The target is the FDX-ACB domain of the phenylalanine--tRNA ligase beta subunit from Cupriavidus pinatubonensis.

Target sequence: SKFPAAVRDLAVVVKQSVRVQDMLDSMRAALDKQGCGRFCQSLVLFDEFRPKAASAAIGADEKSLAFRVTLQDTGSTLQDETVDSAVRCMVDALGEAFQARLR

Starting antibody Fv, with VH and VL each numbered sequentially: VH: QVQLVQSGAEVKKPGSSVKVSCKASGGSFSNYAYHWVRQAPGQGLEYLGYIFSLYRIINYNEKFKGRVTITADKSTSTAYMELSSLRSEDTAVYYCARLGAYYYSGKTGYWGQGTMVTVSS VL: DVVMTQSPLSLPVTLGQPASISCRSSQSLVIYLGTNYLYWFQQRPGQSPRRLIYKASNLDSGVPDRFSGSGSGTDFTLKISRVEAEDVGVYYCMQNVGYHLTFGQGTKLEIK

Modelled complex:
């Protein structure tokens, strides 16, 4: 596409037993249901942190995951409001399914 | 549209167990989280946990110290909550519900009609 | 656990007058770009709870527009612009940020 892409990063904390592929599937389904799936050029995990011992921010049975989503429309420049709404739906899906919290 | 129909009232003795069912209508059972909440007479709402079958997630409020077990049967679209080692303070109405975040819960939250569980000697 | 504190716990109101219910959380309920994961439920006498407000300020389908929600972070308010007889019941706030969902103690709204 000749229109600029929008990139957003999400950092979340979940229990270590939560499968990354399930999270990716959940976020992708949320985009599709919002009507924004066709804008998604990529959705990838790019960082993972597993604490050796519990801290105030992350429990010993938890992990921190960072995801990058790239959204682009072939027919226009996506407005920030549209991009942020799509990302909110992804965050909603992660929270509801996995009790994910943003870091 | 969506109805959550729970099993009937039960009277139990201390130390026994109760298993409450919650049958969902409207399809796509596995695609939603089903939450369990209880309410003792004259008291507020207390959270027990949830199941999300699509992702094989079951989560419990640790206050109950392993006494609660939440399961689901996809073939009958039914969620279950079992509470063991019952005490008098477990006397409550038990609700199943689709709660929480907007996306999976849909535009409106749905609650079952409640199941009264009375624990008395 | 995230502690949710409501005030008042008892709210007698004259028909047609406004009502206001406060909810405070022990930690911020903001997750992404100012979205607050705070929910309001109404429980009429003898009935199951029903959701009124999602994400702090959004009215659920079929809820009268005399209800509104506001607030952010840790402080939230449910308002009824003109109380009607059908509004009698107990109102609960709930958070969906912490590890377990938690509810406020409830506010019993009565017509005086």
């Amino acid at each position: 596409s000749k229109f600029p892409a929008a990139v957003r990063d999400l950092a979340v904390v979940v229990k270590q037993s939560v499968r990354v592929q399930d999270m990716l599937d959940s976020m992708r389904a949320a985009l599709d249901k919002q009507g924004c799936g066709r804008f998604c050029q990529s959705l990838v995990l790019f960082d993972e942190f597993r604490p050796k011992a519990a801290s105030a921010a992350i429990g010993a049975d938890e992990k921190s995951l960072a995801f990058r989503v790239t959204l682009q429309d072939t027919g226009s420049t996506l407005q920030d409001e549209t991009v942020d709404s799509a990302v909110r739906c992804m965050v909603d899906a992660l929270g509801e399914a996995f009790q994910a919290r943003l870091r | 549209q969506v109805q959550l129909v729970q099993s009937g009232a039960e009277v139990k003795k201390p130390g026994s167990s109760v298993k409450v069912s919650c049958k969902a209508s409207g399809g796509s059972f596995s695609n939603y989280a089903y939450h369990w909440v209880r309410q003792a007479p004259g008291q507020g709402l207390e959270y027990l946990g949830y199941i999300f079958s699509l992702y094989r997630i079951i989560n419990y409020n640790e206050k109950f110290k392993g006494r609660v077990t939440i399961t689901a049967d996809k073939s009958t679209s039914t969620a279950y909550m079992e509470l063991s080692s019952l005490r008098s303070e477990d006397t409550a109405v038990y609700y199943c519900a689709r709660l929480g975040a907007y996306y999976y819960s849909g535009k409106t939250g749905y609650w079952g009609q409640g199941t009264m569980v009375t624990v008395s000697s | 656990d995230v502690v949710m504190t409501q005030s008042p716990l008892s709210l007698p109101v004259t028909l047609g007058q406004p009502a206001s219910i406060s909810c405070r959380s022990s930690q911020s309920l903001v997750i992404y770009l100012g979205t607050n994961y705070l929910y309001w439920f109404q429980q009429r006498p003898g009935q199951s709870p029903r959701r009124l407000i999602y994400k702090a300020s959004n009215l659920d389908s079929g809820v009268p527009d005399r209800f509104s929600g506001s607030g952010s972070g840790t402080d939230f308010t449910l308002k009824i612009s003109r109380v009607e007889a059908e509004d009698v019941g107990v109102y609960y706030c709930m958070q969906n940020v912490g590890y377990h969902l938690t509810f406020g103690q409830g506010t019993k709204l009565e017509i005086k």

All structures and binding effects here are computed predictions, not measurements.

Suppose VH Y32H is introduced into CDR-H1. What happens to binding? It probably weakens. The tyrosine has no stable contact with the target, and the candidate cannot be placed reliably, so contacts do not explain the loss.

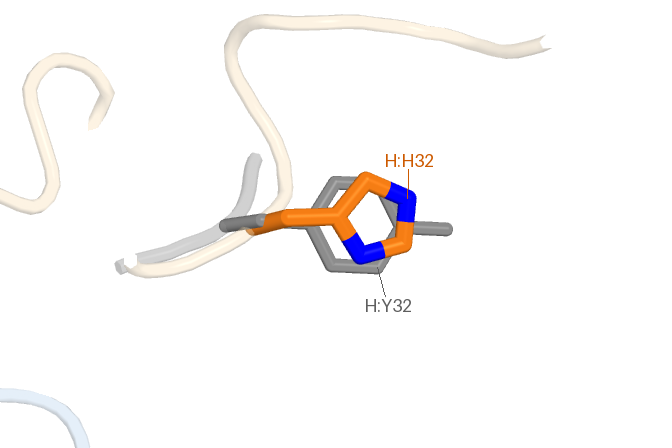
VH Y32H overlaid on the earlier pose, old side chain gray and new orange, with no target residue (blue in close-ups) near enough to draw. Dashes in these pictures mark polar contacts in a single prediction; only those that persist from model to model count as bonds in the text.

True or false: VL T35W, in CDR-L1, outperforms the starting design. False, it is predicted to underperform. The threonine hydrogen-bonds to target R88, while the tryptophan candidate has no dependable pose. The large ring may fit this polar spot poorly.

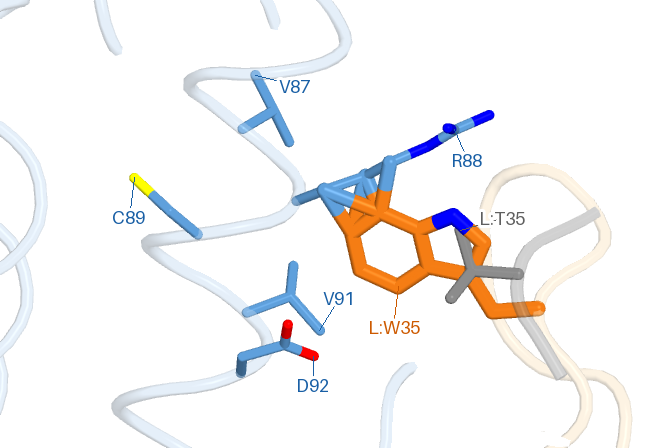
VL T35W with target V87, R88, C89, V91 and D92.

How does VH I57V, in CDR-H2, affect recognition of the target? Predicted recognition improves greatly, and this candidate becomes the current lead. Both side chains rest against target F98, while VL Y37 and VL Y99 lose packing on target D92 and K15, respectively. The smaller valine may fit more comfortably, but the contacts do not account for so large a gain.

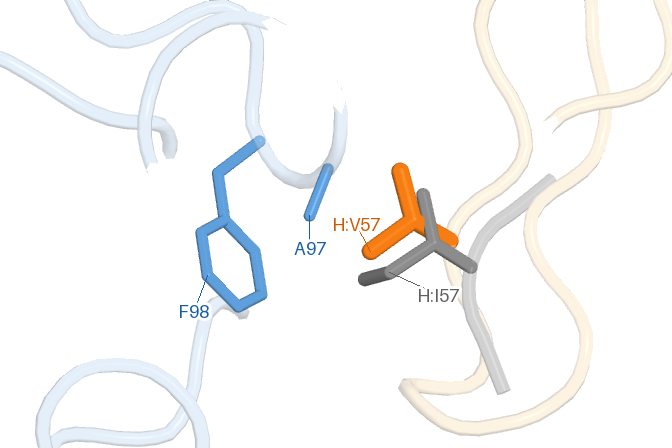
VH I57V with target A97 and F98.

How would VL T35D change the interaction? It is predicted to strengthen it greatly, and is carried into the current lead. The hydrogen bond to target R88 becomes a salt bridge, which plausibly outweighs repulsion from nearby target D92. VL L33 also gains packing against that arginine, and VH Y103 against target C89 and D92.

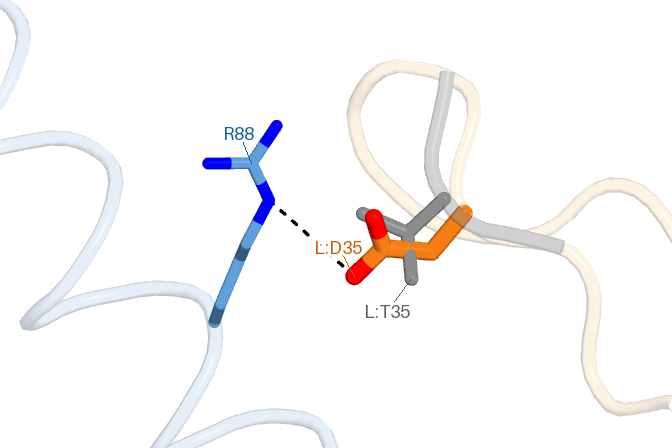
VL T35D with target R88.

Is VH Y55R, in CDR-H2, better than, worse than or the same as the current lead? Far worse, by prediction. The tyrosine lies against target D22, S26, A97 and F98, whereas arginine yields no reliable pose. A flexible, charged chain apparently cannot replace the ring, even with an acid nearby.

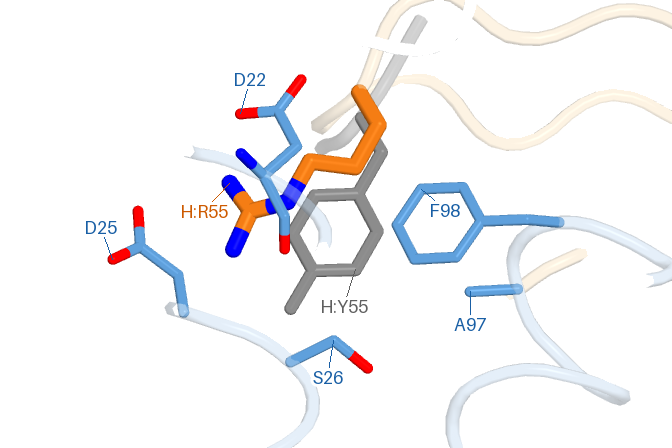
VH Y55R overlaid on the earlier pose, with target D22, D25, S26, A97 and F98.

Is VL N96G, in CDR-L3, likely to strengthen binding? No, it is probably neutral, so the current lead stays. The asparagine only grazes target Q99 and glycine makes no lasting contact, suggesting there is little to lose.

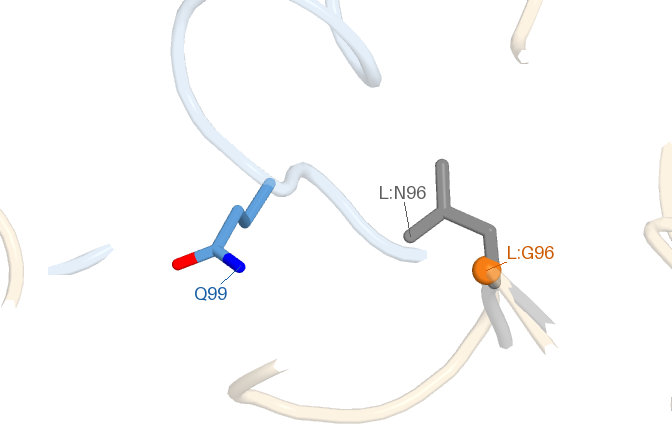
VL N96G with target Q99.

Suppose VL Y99N is introduced into CDR-L3. What happens to binding? Probably very little. Packing against target R101 gives way to faint contacts with target E62, Q99 and R101, so the ring seems dispensable.

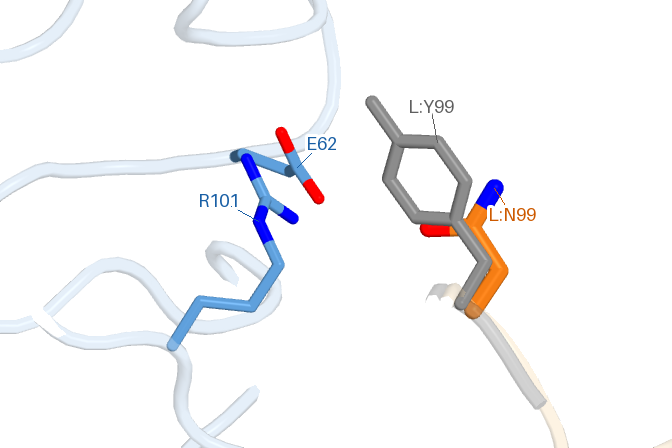
VL Y99N with target E62 and R101.

True or false: VL N96Q outperforms the current lead. False, the two are predicted to tie. The longer amide reaches target G95 and E96 as well as Q99, but apparently too lightly to matter.

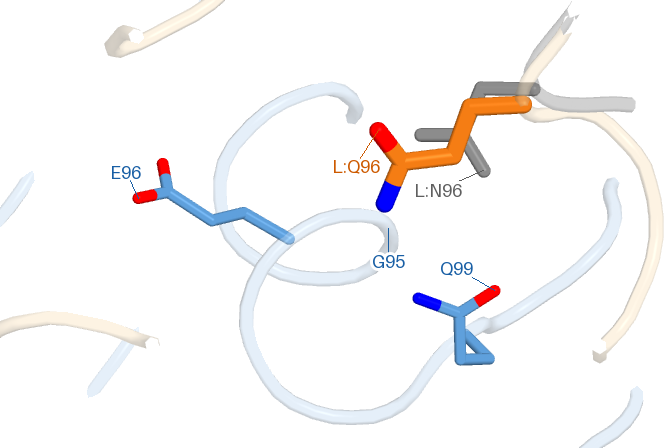
VL N96Q with target G95, E96 and Q99.

What does VL N96T do to recognition? Modelled recognition looks essentially the same. The faint contact with target Q99 disappears, as does packing of VH Y103 on target D92 and VL Y32 on target L10. VL D35 no longer sits near the like charge of target D92, which may compensate.

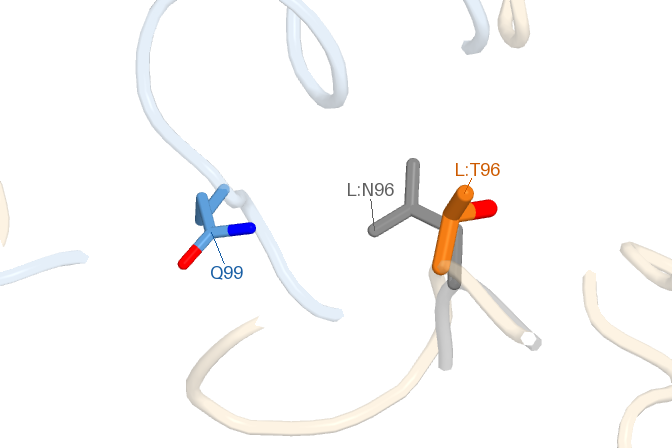
VL N96T with target Q99.

How would VH Y104E, in CDR-H3, change the interaction? It likely would not. Packing against target K33 becomes a salt bridge, and VH R56 gains another with target D22. Exposed charge pairs may only just repay the cost of shedding water and losing the ring.

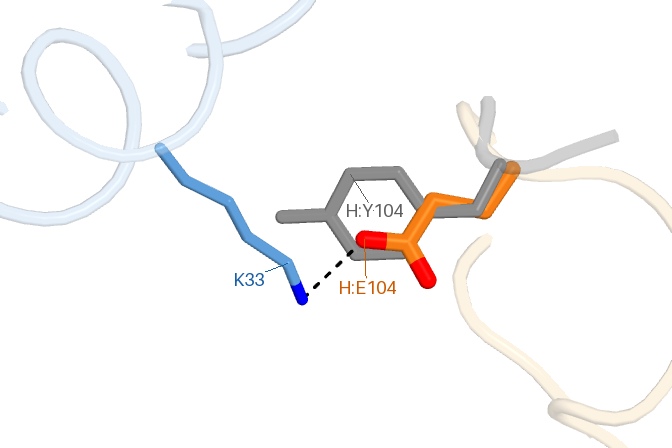
VH Y104E with target K33.

Is VL Y99W better, worse or the same for binding? It is predicted to be the same. In place of tyrosine's contact with target R101, tryptophan lies against target V14, K15, E62 and Q99 and hydrogen-bonds to that glutamate. The broader footprint brings no advantage, for reasons the contacts leave unclear.

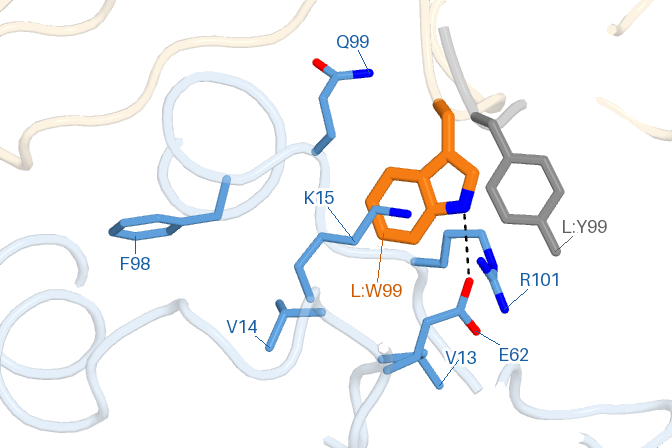
VL Y99W with target residues including V14, K15, E62, Q99 and R101.

Is VH Y50N, in CDR-H2, likely to strengthen binding? No, it is probably neutral. Tyrosine packs against target A97 and hydrogen-bonds to the target backbone at A97 and Q99, while asparagine merely brushes the latter. New hydrogen bonds, from the VH A33 backbone to target E96 and from VH Y55 to the target S26 backbone, may offset the loss.

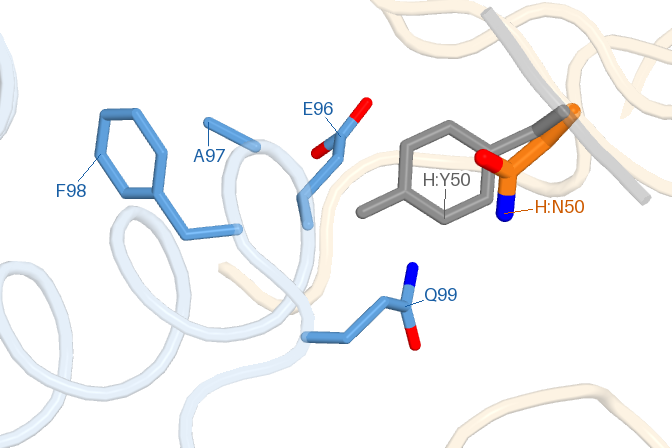
VH Y50N with target E96, A97, F98 and Q99.

Suppose VH Y55L + VL I31L + VL Y37V + VL L101Y are introduced together. What happens to binding? It probably weakens severely. In the current lead, VH Y55 covers its patch around target F98, VL Y37 hydrogen-bonds to target D92, and the other two make only glancing contacts. The candidate has no trustworthy pose. Losing the tyrosines is a plausible cause, but no single substitution can be blamed.

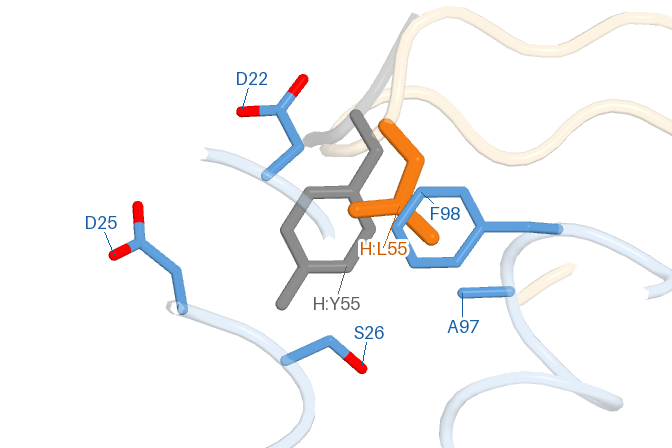
VH Y55L overlaid on the earlier pose, with target D22, D25, S26, A97 and F98.

True or false: VL Y99T outperforms the current lead. False, a tie is expected. Threonine gives up the packing against target R101 and just skims target Q99, again suggesting a tolerant position.

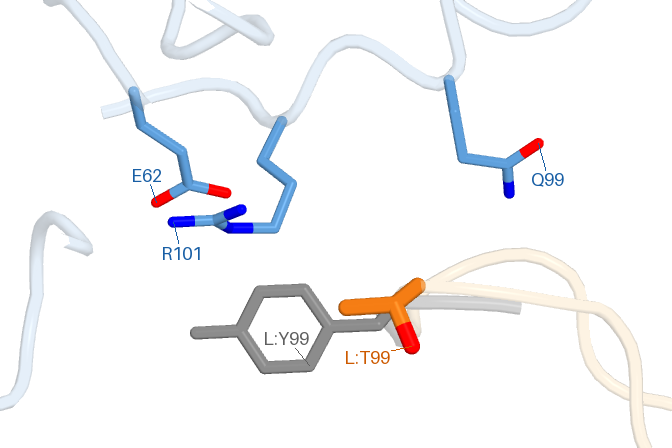
VL Y99T with target E62, Q99 and R101.

How does VH Y32H + VH S105G + VL Y37R + VL N96G affect recognition? Predicted recognition improves, and all four substitutions enter the current lead. In CDR-L1, VL R37 replaces tyrosine's hydrogen bond to target D92 with a salt bridge and also hydrogen-bonds to the target V91 backbone. VH H32 now grazes target E96, which neighbouring VH A33 engages through packing and a backbone hydrogen bond. VH position 105 has no stable contact either way, and VL position 96 still only brushes target Q99.

The new charge pair is an appealing explanation, but it is never tested alone. Singly, in earlier backgrounds, VH Y32H is unfavorable and VL N96G neutral, so context may matter.

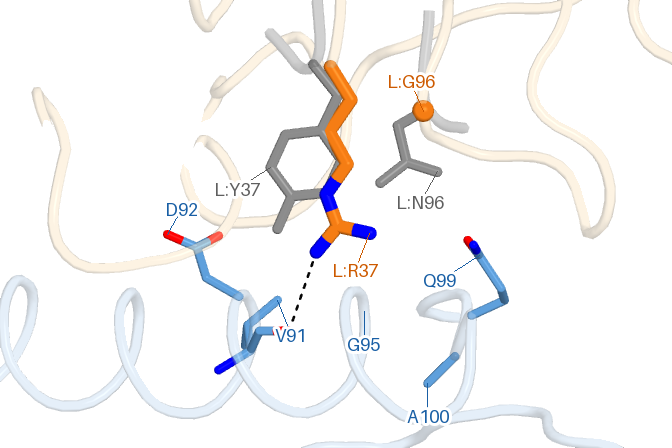
VL Y37R + VL N96G with target V91, D92, G95, Q99 and A100.

How would VH Y55N change the interaction? It is predicted to weaken it sharply. Asparagine keeps neither tyrosine's packing against target D22, S26, A97 and F98 nor its hydrogen bond to the target S26 backbone. It is probably too short to span this patch, and some packing elsewhere is lost too.

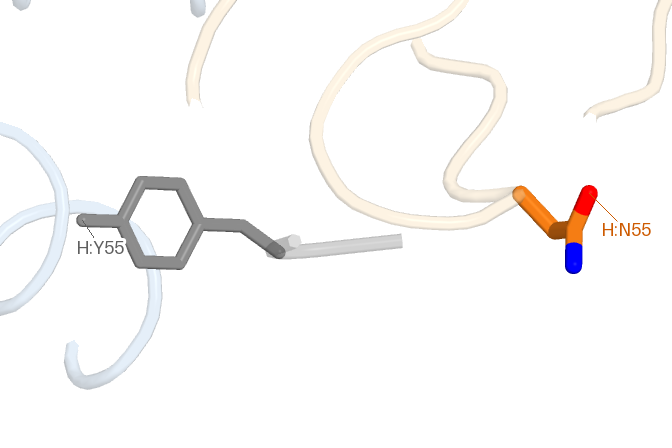
VH Y55N with the old binder overlaid on the new pose and no target residue near enough to draw.

Is VH F52N + VH Y55H + VH Y104D + VL Y32L better than, worse than or the same as the current lead? Far worse, by prediction. VH positions 55 and 104 lose stable contact, and VH position 52 keeps target A97 but loses E96. In CDR-L1, VL L32 retains target V91 and L102 but gives up L10, V87 and R88. Shrinking four aromatic side chains probably removes too much packing, though their shares cannot be separated.

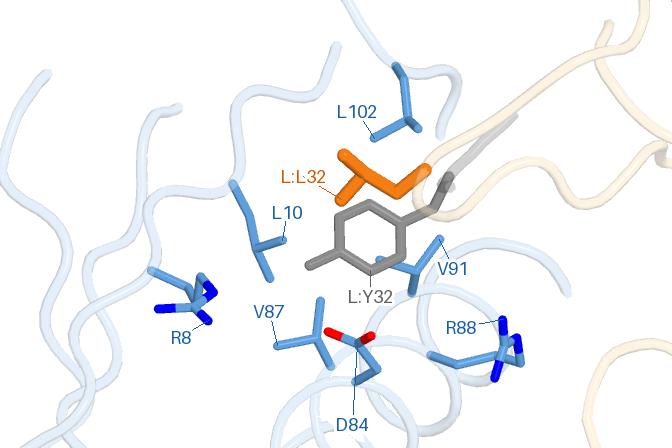
VL Y32L with target R8, L10, D84, V87, R88, V91 and L102.

The best design overall carries VH Y32H + VH I57V + VH S105G + VL T35D + VL Y37R + VL N96G. It is predicted to bind far better than the start, with a confidently modelled interface.

Final sequence: VH: QVQLVQSGAEVKKPGSSVKVSCKASGGSFSNHAYHWVRQAPGQGLEYLGYIFSLYRVINYNEKFKGRVTITADKSTSTAYMELSSLRSEDTAVYYCARLGAYYYGGKTGYWGQGTMVTVSS VL: DVVMTQSPLSLPVTLGQPASISCRSSQSLVIYLGDNRLYWFQQRPGQSPRRLIYKASNLDSGVPDRFSGSGSGTDFTLKISRVEAEDVGVYYCMQGVGYHLTFGQGTKLEIK

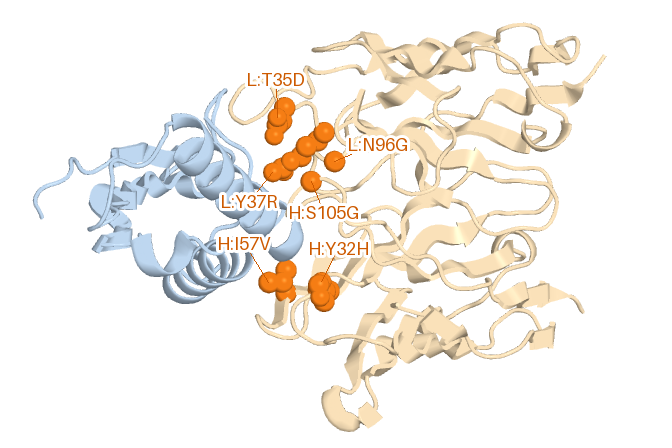
The final complex, with the target pale blue, the binder pale orange and side chains that differ from the start as orange spheres.

Against this target, the predictions favor aromatic packing combined with matched charges. The target patch of D22, S26, A97 and F98 prefers tyrosine at VH 55, with valine favored over isoleucine at VH 57. The helix bearing target R88 and D92 favors aspartate at VL 35 and, less certainly, arginine at VL 37, while VL K55 also pairs with target D92. VH F52 and VL Y32 supply further ring contacts that seem worth keeping, although neither is tested alone.

VL 96 and VL 99 tolerate several side chains, and VH Y50N and VH Y104E are each neutral, so a changed set of contacts need not change predicted binding. The predictions argue against tryptophan at VL 35, against stripping several interface rings at once, and most consistently against replacing VH Y55.